# Fitting a minibinder to a DUF3368 protein

How can a small helical protein cover a surface that is both oily and charged? This site on a DUF3368 domain-containing protein from Thiothrix mixes leucines and isoleucines, which favor burial, with lysines and arginines, which are costly to remove from water. All structures here come from models, and their effects on binding are computed rather than measured.

Target sequence: MNQAIISDSSSLIMVTKLERLDLLINLFPQIYIPQRVAEEITAKEECVAYAVLNHPAFAVIASTDHSLLALLDGTLDYGEAEAITLAQEKQLLLLIDEKKGRKIAKNMGLKIIGLLGVLLLNQRRGHIPTTEALDLLAQIKRMNFRLSTQLESDFLQQLQR

Starting binder: QSLFDRLSPSAKAQIAIFLVLRREARRAARRGGAGGAEEVEAEEEEENAEMFREFNRNEDRWL

Computed backbone of the complex, before any changes:
């Protein structure tokens, strides 16, 4: 069974506001939320927190490797440090889009996926058609997901496979 | 890399952080020079290409 962990609140808030939690649930029957990320969502977006934290596919977990956590706290955002710690502790697939955190996770040998990877995989597995993947891309751009021209071009090319 | 895989989680993280901070320091020094912007753009293109290469290699492993 593939299990995933969310690295930050922004992508989860975005997907929840789009009413597209199915994009995650289609791929991962169990999705973990670091306690730090759950705190951030609850503080910023009470309705989003309610929808996610009461959904049976999601579970909140906290890191126990405090030495690793403290080391990562020196370099990474609050929620990301715990997400990477938990991904290492439990060998979870890490959903992460932040550039520095992605590089650190990859250099540690962790498996990672970004939000565009989630969209591509849903399309490749037949959960959404190409036209829907394009519409979702447009929607996440309007919600200020950072997307370079080259990354968008690469994504569009991958959709045509 | 079997030797790296046998390192403790903290040792793996220390090496990973060192590599990222070293690269950032080198990029910051180059941004002060005439060619820095071109090198930053080239690094972003390589990072994007690596993301899609990794996706294609690991598609079945995500499930």
């Amino acid at each position: 069974m593939n299990q995933a962990i969310i690295s930050d609140s922004s992508s989860l808030i975005m997907v929840t506001k789009l009413e597209r939690l199915d994009l995650l649930i289609n791929l991962f029957p169990q999705i973990y939320i670091p306690q730090r990320v759950a705190e951030e969502i609850t503080a910023k977006e009470e309705c989003v927190a309610y929808a996610v934290l009461n959904h049976p596919a999601f579970a909140v977990i906290a890191s126990t490797d405090h030495s690793l956590l403290a080391l990562l706290d020196g370099t990474l955002d609050y929620g990301e440090a715990e997400a990477i710690t938990l991904a290492q502790e439990k060998q979870l697939l890490l959903l992460i889009d932040e550039k520095k955190g992605r590089k650190i996770a990859k250099n540690m040998g962790l498996k990672i996926i970004g939000l565009l990877g989630v969209l591509l995989l849903n399309q490749r597995r037949g959960h959404i058609p190409t036209t829907e993947a394009l519409d979702l891309l447009a929607q996440i751009k309007r919600m200020n997901f950072r997307l370079s021209t080259q990354l968008e071009s690469d994504f569009l090319q991958q959709l045509q496979r | 890399q079997s030797l790296f895989d046998r390192l403790s989680p903290s040792a793996k993280a220390q090496i990973a952080i060192f590599l990222v901070l070293r690269r950032e320091a080198r990029r910051a020094a180059r941004r002060g020079g005439a060619g820095g912007a071109e090198e930053v753009e080239a690094e972003e293109e390589e990072e994007n290409a690596e993301m899609f290469r990794e996706f294609n290699r690991n598609e079945d492993r995500w499930l």

Every swap is in the binder. Each variant is built from the best design so far and compared with it.

## 1. F4→G, A16→V, N56→H

Loop residue F4 touches target M108, A16 in helix 1 meets target I104 and N107, and N56 in helix 2 hydrogen-bonds to target Q158 and R161. What happens when all three change?

Prediction: Predicted binding is much weaker, and the swaps are dropped. No reliable bound arrangement emerges, so contacts cannot reveal which swap is responsible.

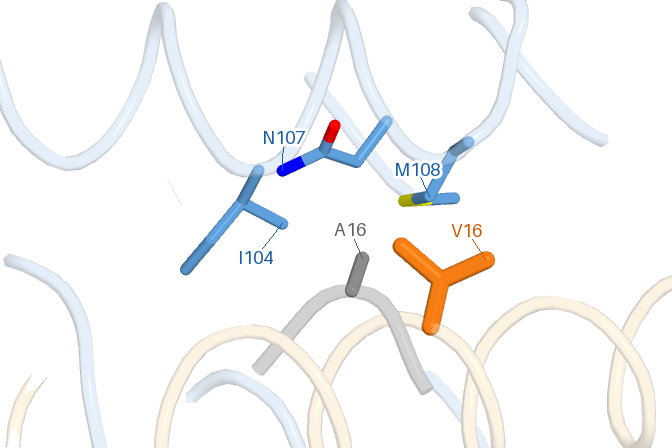
A16→V near target I104, N107 and M108, with the old side chain gray, the new one orange and target residues blue. Here and below, any dashes link polar atoms that lie close in one sampled model; the discussion ignores those that don't recur across predictions.

## 2. A13→M

A13 in helix 1 rests against target M108. How does a longer nonpolar side chain fare?

Prediction: The variant is predicted to bind far more weakly and cannot be placed with confidence. Methionine may be too bulky for the space, and A13 stays.

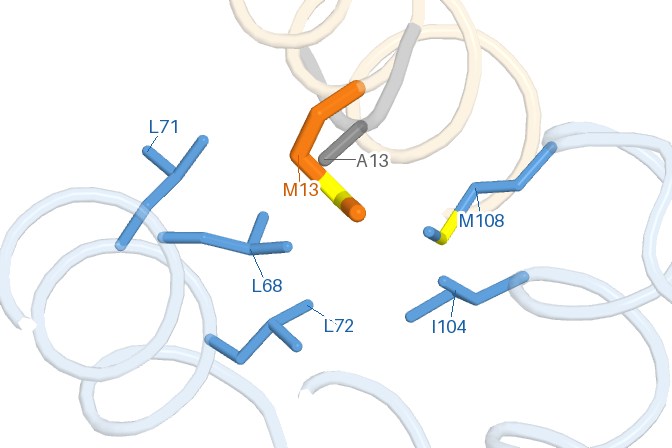
A13→M among target L68, L71, L72, I104 and M108.

## 3. Q14→L, A16→L, V20→K

Along helix 1, Q14 touches target L71, A16 meets target I104 and N107, and V20 meets target K103 and I104. What do two leucines and a lysine do?

Prediction: The predicted effect is strongly negative, and none is kept. The binder's placement is uncertain. Crowding at position 16 or repulsion between binder K20 and target K103 could contribute.

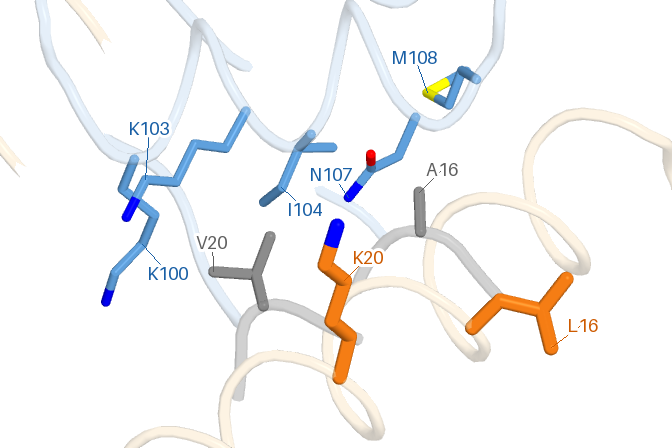
V20→K and A16→L, overlaid on the earlier pose, near target K100, K103, I104, N107 and M108.

## 4. E59→Q

E59 in helix 2 touches target L121, forms a salt bridge with R124 and has a backbone hydrogen bond with R125. What follows from removing its charge?

Prediction: Predicted affinity is higher, and Q59 is carried forward. Glutamine only grazes target L121 and R124, so the contacts do not explain the gain. A neutral amide may cost less to withdraw from water.

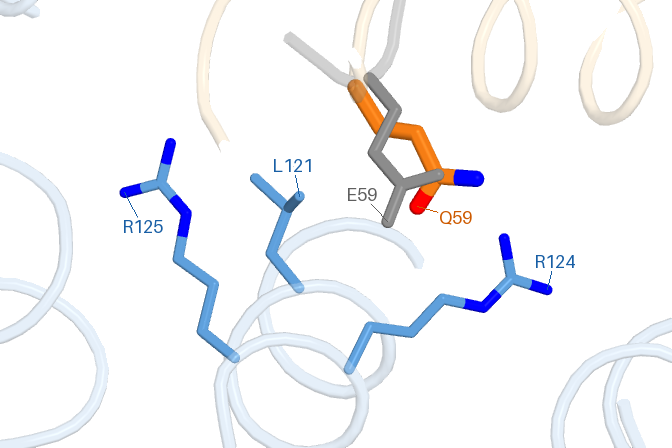
E59→Q beside target L121, R124 and R125.

## 5. E45→M

E45 in helix 2 lies against target Q150. Does a nonpolar replacement matter?

Prediction: Predicted binding is about the same, so E45 stays. Methionine also meets target Q150, suggesting that this contact needs no charge.

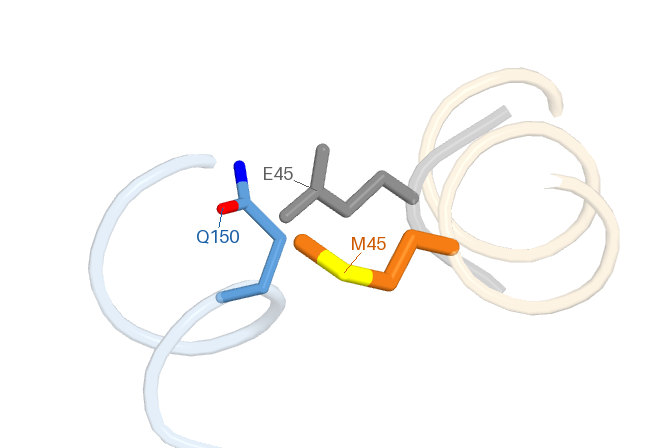
E45→M beside target Q150.

## 6. S10→E, A16→T, F52→L

In helix 1, S10 skims target S67, L68 and L71, while A16 meets target I104, N107 and M108. F52 in helix 2 nestles among target L120, L151, D154, F155 and Q158. How does this combination fare?

Prediction: It is predicted to diminish binding greatly and is discarded. No dependable pose results. Shrinking the well-surrounded F52 is one possible cause, though either other swap could matter.

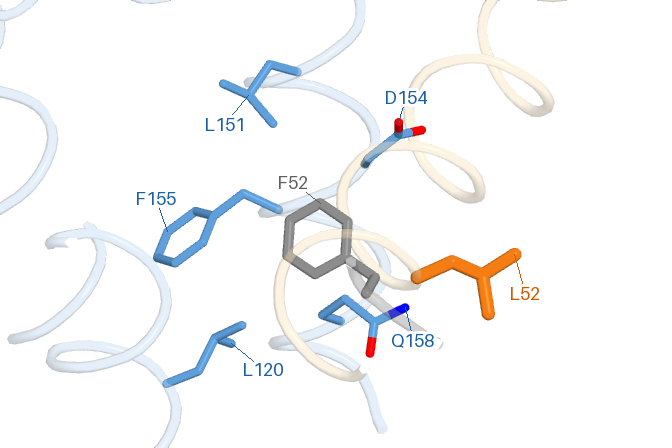
F52→L, overlaid on the earlier pose, among target L120, L151, D154, F155 and Q158.

## 7. Q14→M

Q14 in helix 1 leans on target L71. What does trading its amide for a thioether do?

Prediction: Predicted affinity is essentially unchanged, and Q14 remains. Methionine keeps the same partner, so the contact may rely on the carbon stem both residues share.

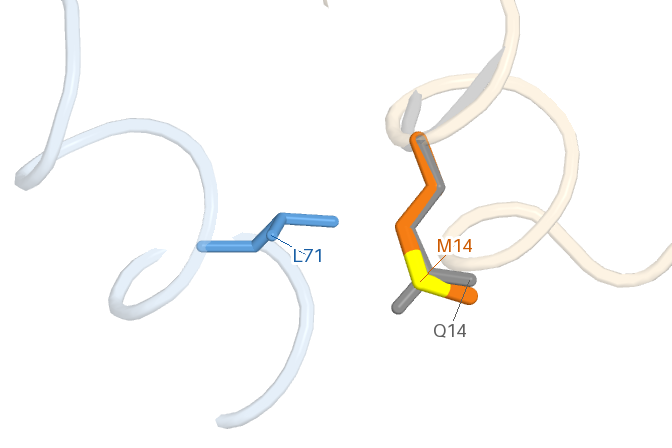
Q14→M beside target L71.

## 8. N56→V

N56 in helix 2 now hydrogen-bonds to target R124, Q158 and R161. How does valine compare?

Prediction: This variant is predicted to bind much more tightly and becomes the best design so far. V56 gives up those bonds and rests against target Q158. Elsewhere, binder N48 gains a hydrogen bond to target R102 and binder E45 reaches target S148, while some other packing is lost. The old bonds may have barely repaid the cost of shedding water, and the helix may now sit more favorably.

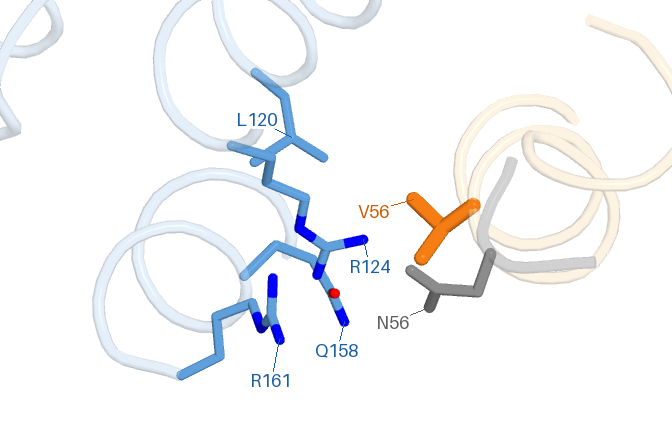
N56→V near target L120, R124, Q158 and R161.

## 9. E54→D

E54 in helix 2 forms a salt bridge with target K106. What if the acid is one carbon shorter?

Prediction: The predicted effect is neutral, so E54 stays. Aspartate keeps the bridge, probably because lysine is flexible enough to reach either acid.

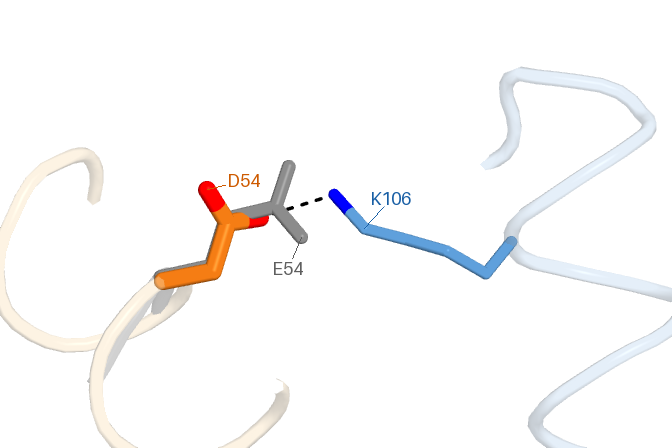
E54→D beside target K106.

## 10. M51→L, V56→N, W62→I

In helix 2, M51 contacts target R102, K103 and K106, V56 meets target Q158, and W62 lies on target K111 and I112. What do these swaps do together?

Prediction: Predicted affinity is far lower, and all are rejected. L51 and N56 hardly reach the target, while I62 meets target L121. Undoing variant 8 probably contributes, but the swaps' shares cannot be separated.

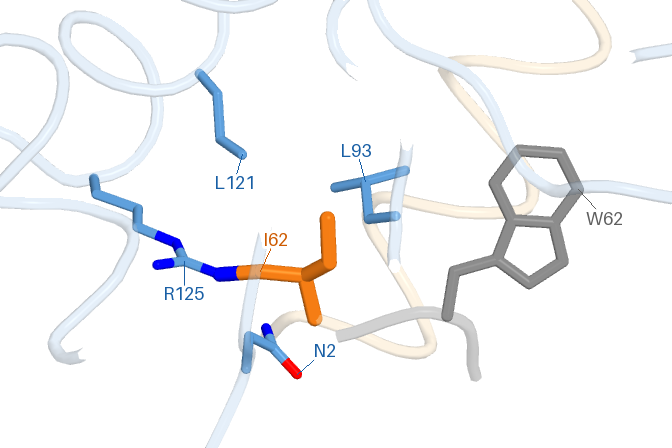
W62→I, with the old binder overlaid on the new pose, near target N2, L93, L121 and R125.

## 11. R53→H, Q59→Y, W62→I

In helix 2, R53 forms a salt bridge with target D154, Q59 touches target L121 and hydrogen-bonds to R124, and W62 meets target K111 and I112. How does this trio compare?

Prediction: Predicted binding is weaker, so none is kept. H53 hydrogen-bonds to target D154, Y59 retains only target L121, and I62 shifts to target L93. Losing the salt bridge or tryptophan's broad surface could be responsible.

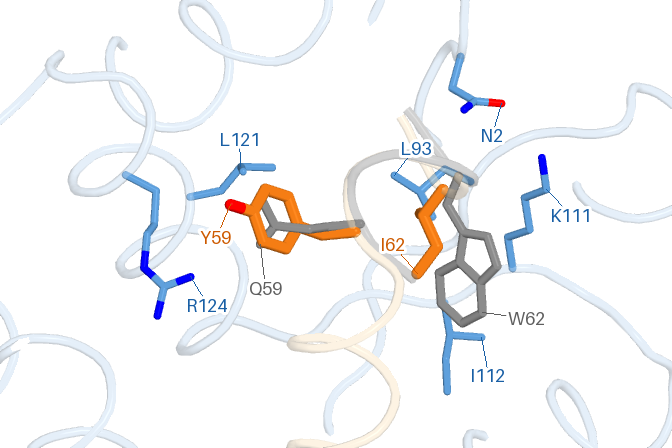
W62→I and Q59→Y near target L93, K111, I112, L121 and R124.

## 12. S10→T, E45→P, A49→V

S10 in helix 1 skims target S67, L68 and L71. In helix 2, E45 meets target S148, and A49 grazes target Q150, L151 and D154. What is the combined effect?

Prediction: The predicted effect is strongly negative, and the variant is dropped. T10 and P45 keep similar contacts and V49 settles against target Q150 and L151, though binder R53 loses its packing with target D154. These contacts explain little. Proline and the two beta-branched residues may strain the helices.

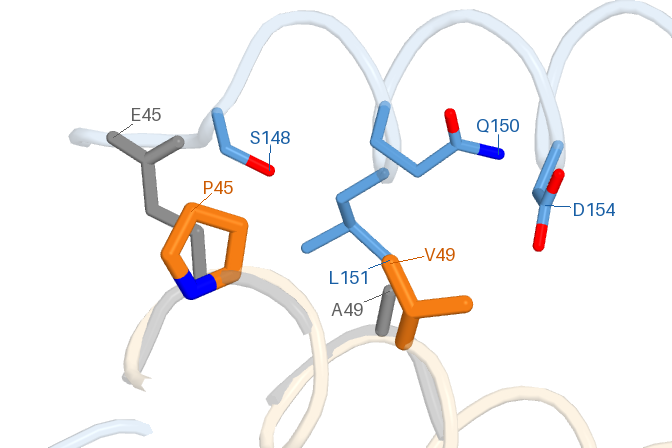
A49→V and E45→P near target S148, Q150, L151 and D154.

## 13. S10→L, E45→D, N48→E

S10 still skims target S67, L68 and L71, and E45 meets target S148. N48 in helix 2 hydrogen-bonds to target R102. What do a leucine and two acids do here?

Prediction: Together they are predicted to boost binding, and all are carried forward. L10 lies against target S67 and L71, D45 keeps target S148, and E48 touches target K99 and forms a salt bridge with R102. Added packing and charge pairing may both help, but neither is tested alone.

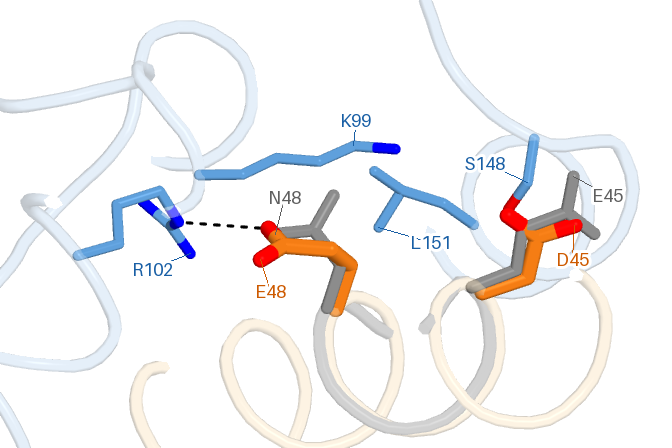
N48→E and E45→D near target K99, R102, S148 and L151.

## 14. I17→N

I17 in helix 1 sits against target L71 and I104. How does a polar amide fare there?

Prediction: Predicted binding is much weaker, so I17 stays. Asparagine only brushes target L71, L72, T75 and I104, and probably leaves this largely oily patch poorly covered.

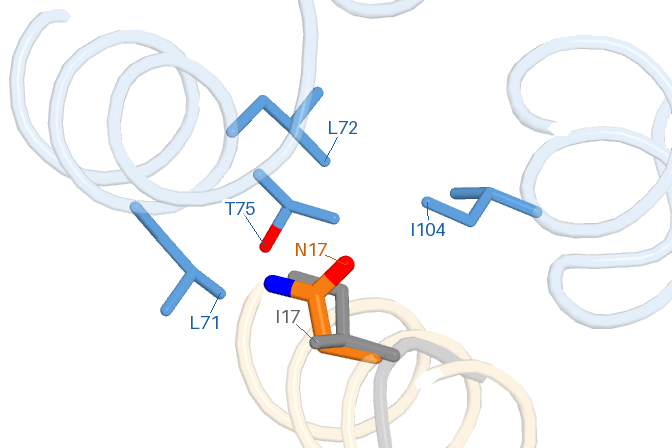
I17→N among target L71, L72, T75 and I104.

## 15. I17→V

What if the same I17, against target L71 and I104, becomes valine?

Prediction: Predicted affinity is about equal, and I17 is retained. Valine meets target T75 and I104. Together with variant 14, this suggests that nonpolar character matters more than exact size.

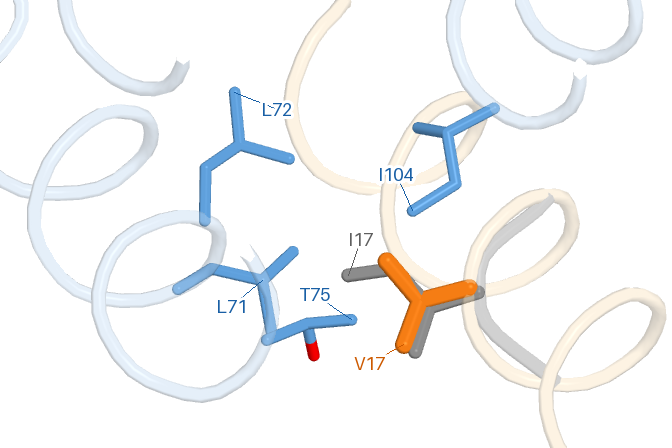
I17→V among target L71, L72, T75 and I104.

## 16. F52→I

F52 in helix 2 contacts target L116, L120, L151, D154, F155 and Q158. What happens when a branched chain replaces its ring?

Prediction: The swap is predicted to diminish binding sharply, and F52 stays. Of those partners, isoleucine keeps only L116, apparently lacking the reach and shape to fill the pocket.

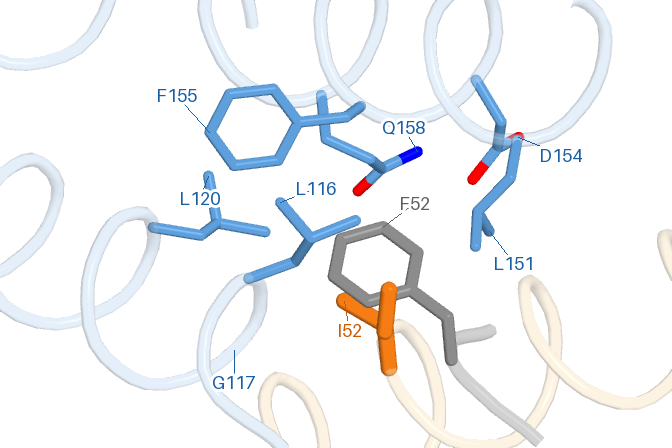
F52→I among target L116, L120, L151, D154, F155 and Q158.

## 17. A16→I, R27→K, F55→L

In helix 1, A16 meets target I104, N107 and M108, and R27 sits near the similarly charged target K103. F55 in helix 2 covers target I113, G117 and L121. How does this set fare?

Prediction: The variant is predicted to bind more weakly and is set aside. I16 loses target I104, L55 loses target L121, and K27 remains near the same positive charge. Extra bulk at 16 or reduced coverage at 55 could be the cause.

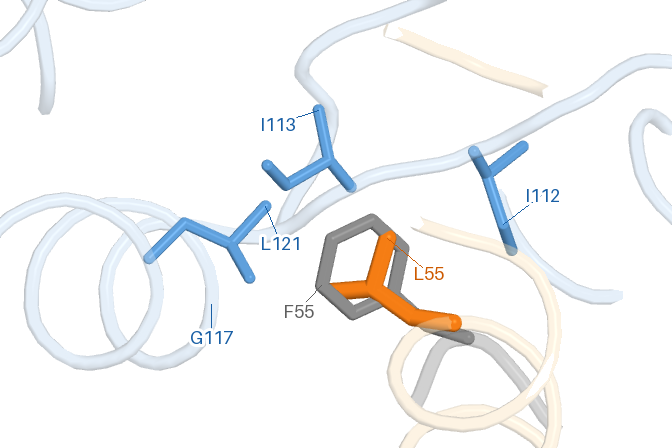
F55→L near target I112, I113, G117 and L121.

## 18. L10→F

L10 in helix 1 rests on target S67 and L71. What does an aromatic ring do here?

Prediction: Predicted binding hardly changes, so L10 remains. Phenylalanine meets the same partners, suggesting room for a ring but little use for it.

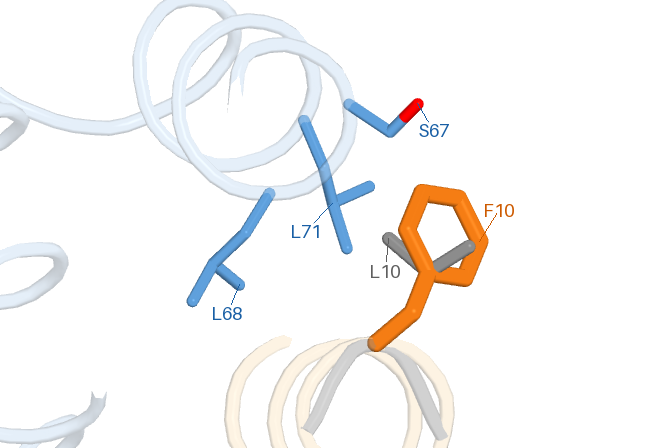
L10→F near target S67, L68 and L71.

## 19. E54→D

E54 in helix 2 still pairs with target K106. How does aspartate fare now that the binder carries L10, D45 and E48?

Prediction: The predicted effect is again neutral, and E54 stays. The salt bridge persists, so either length seems adequate.

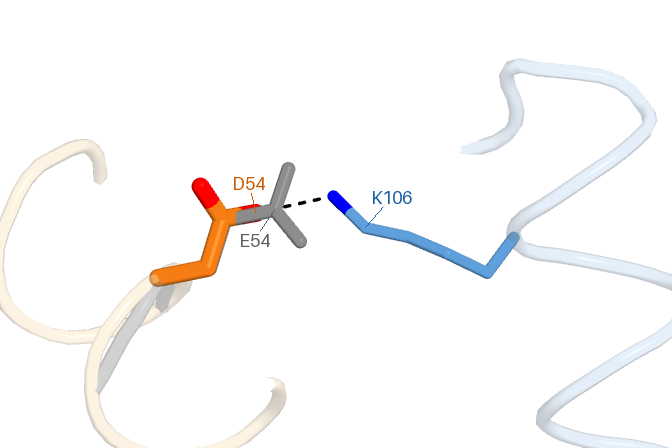
E54→D next to target K106.

## What the predictions favor

The overall best design is variant 13, which carries S10→L, E45→D, N48→E, N56→V and E59→Q. It is predicted to bind much more tightly than the starting binder.

Final binder: QSLFDRLSPLAKAQIAIFLVLRREARRAARRGGAGGAEEVEAEEDEEEAEMFREFVRNQDRWL

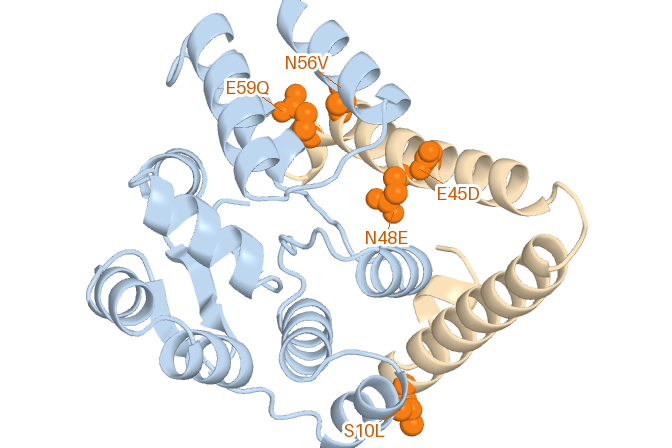
The final complex, with the target pale blue, the binder pale orange and side chains that differ from the start as orange spheres.

On binder helix 1, the predictions favor a small residue at 13, beside target M108, and isoleucine or valine at 17, against target I104. Leucine and phenylalanine serve equally at 10. Alanine is the cautious choice at 16, although its replacements appear only alongside other swaps.

On binder helix 2, they favor phenylalanine at 52 in the pocket around target L120, L151 and F155, valine over asparagine at 56, and glutamine over glutamate at 59. Acids at 48 and 54 complement target R102 and K106. Support for binder E48, M51, R53, F55 and W62 comes only from combined swaps, while positions 14 and 45 tolerate methionine.

The predictions argue most clearly against bulk at binder position 13, a polar amide at 17 and loss of the ring at 52, and more tentatively against proline within helix 2 or lysine facing target K103.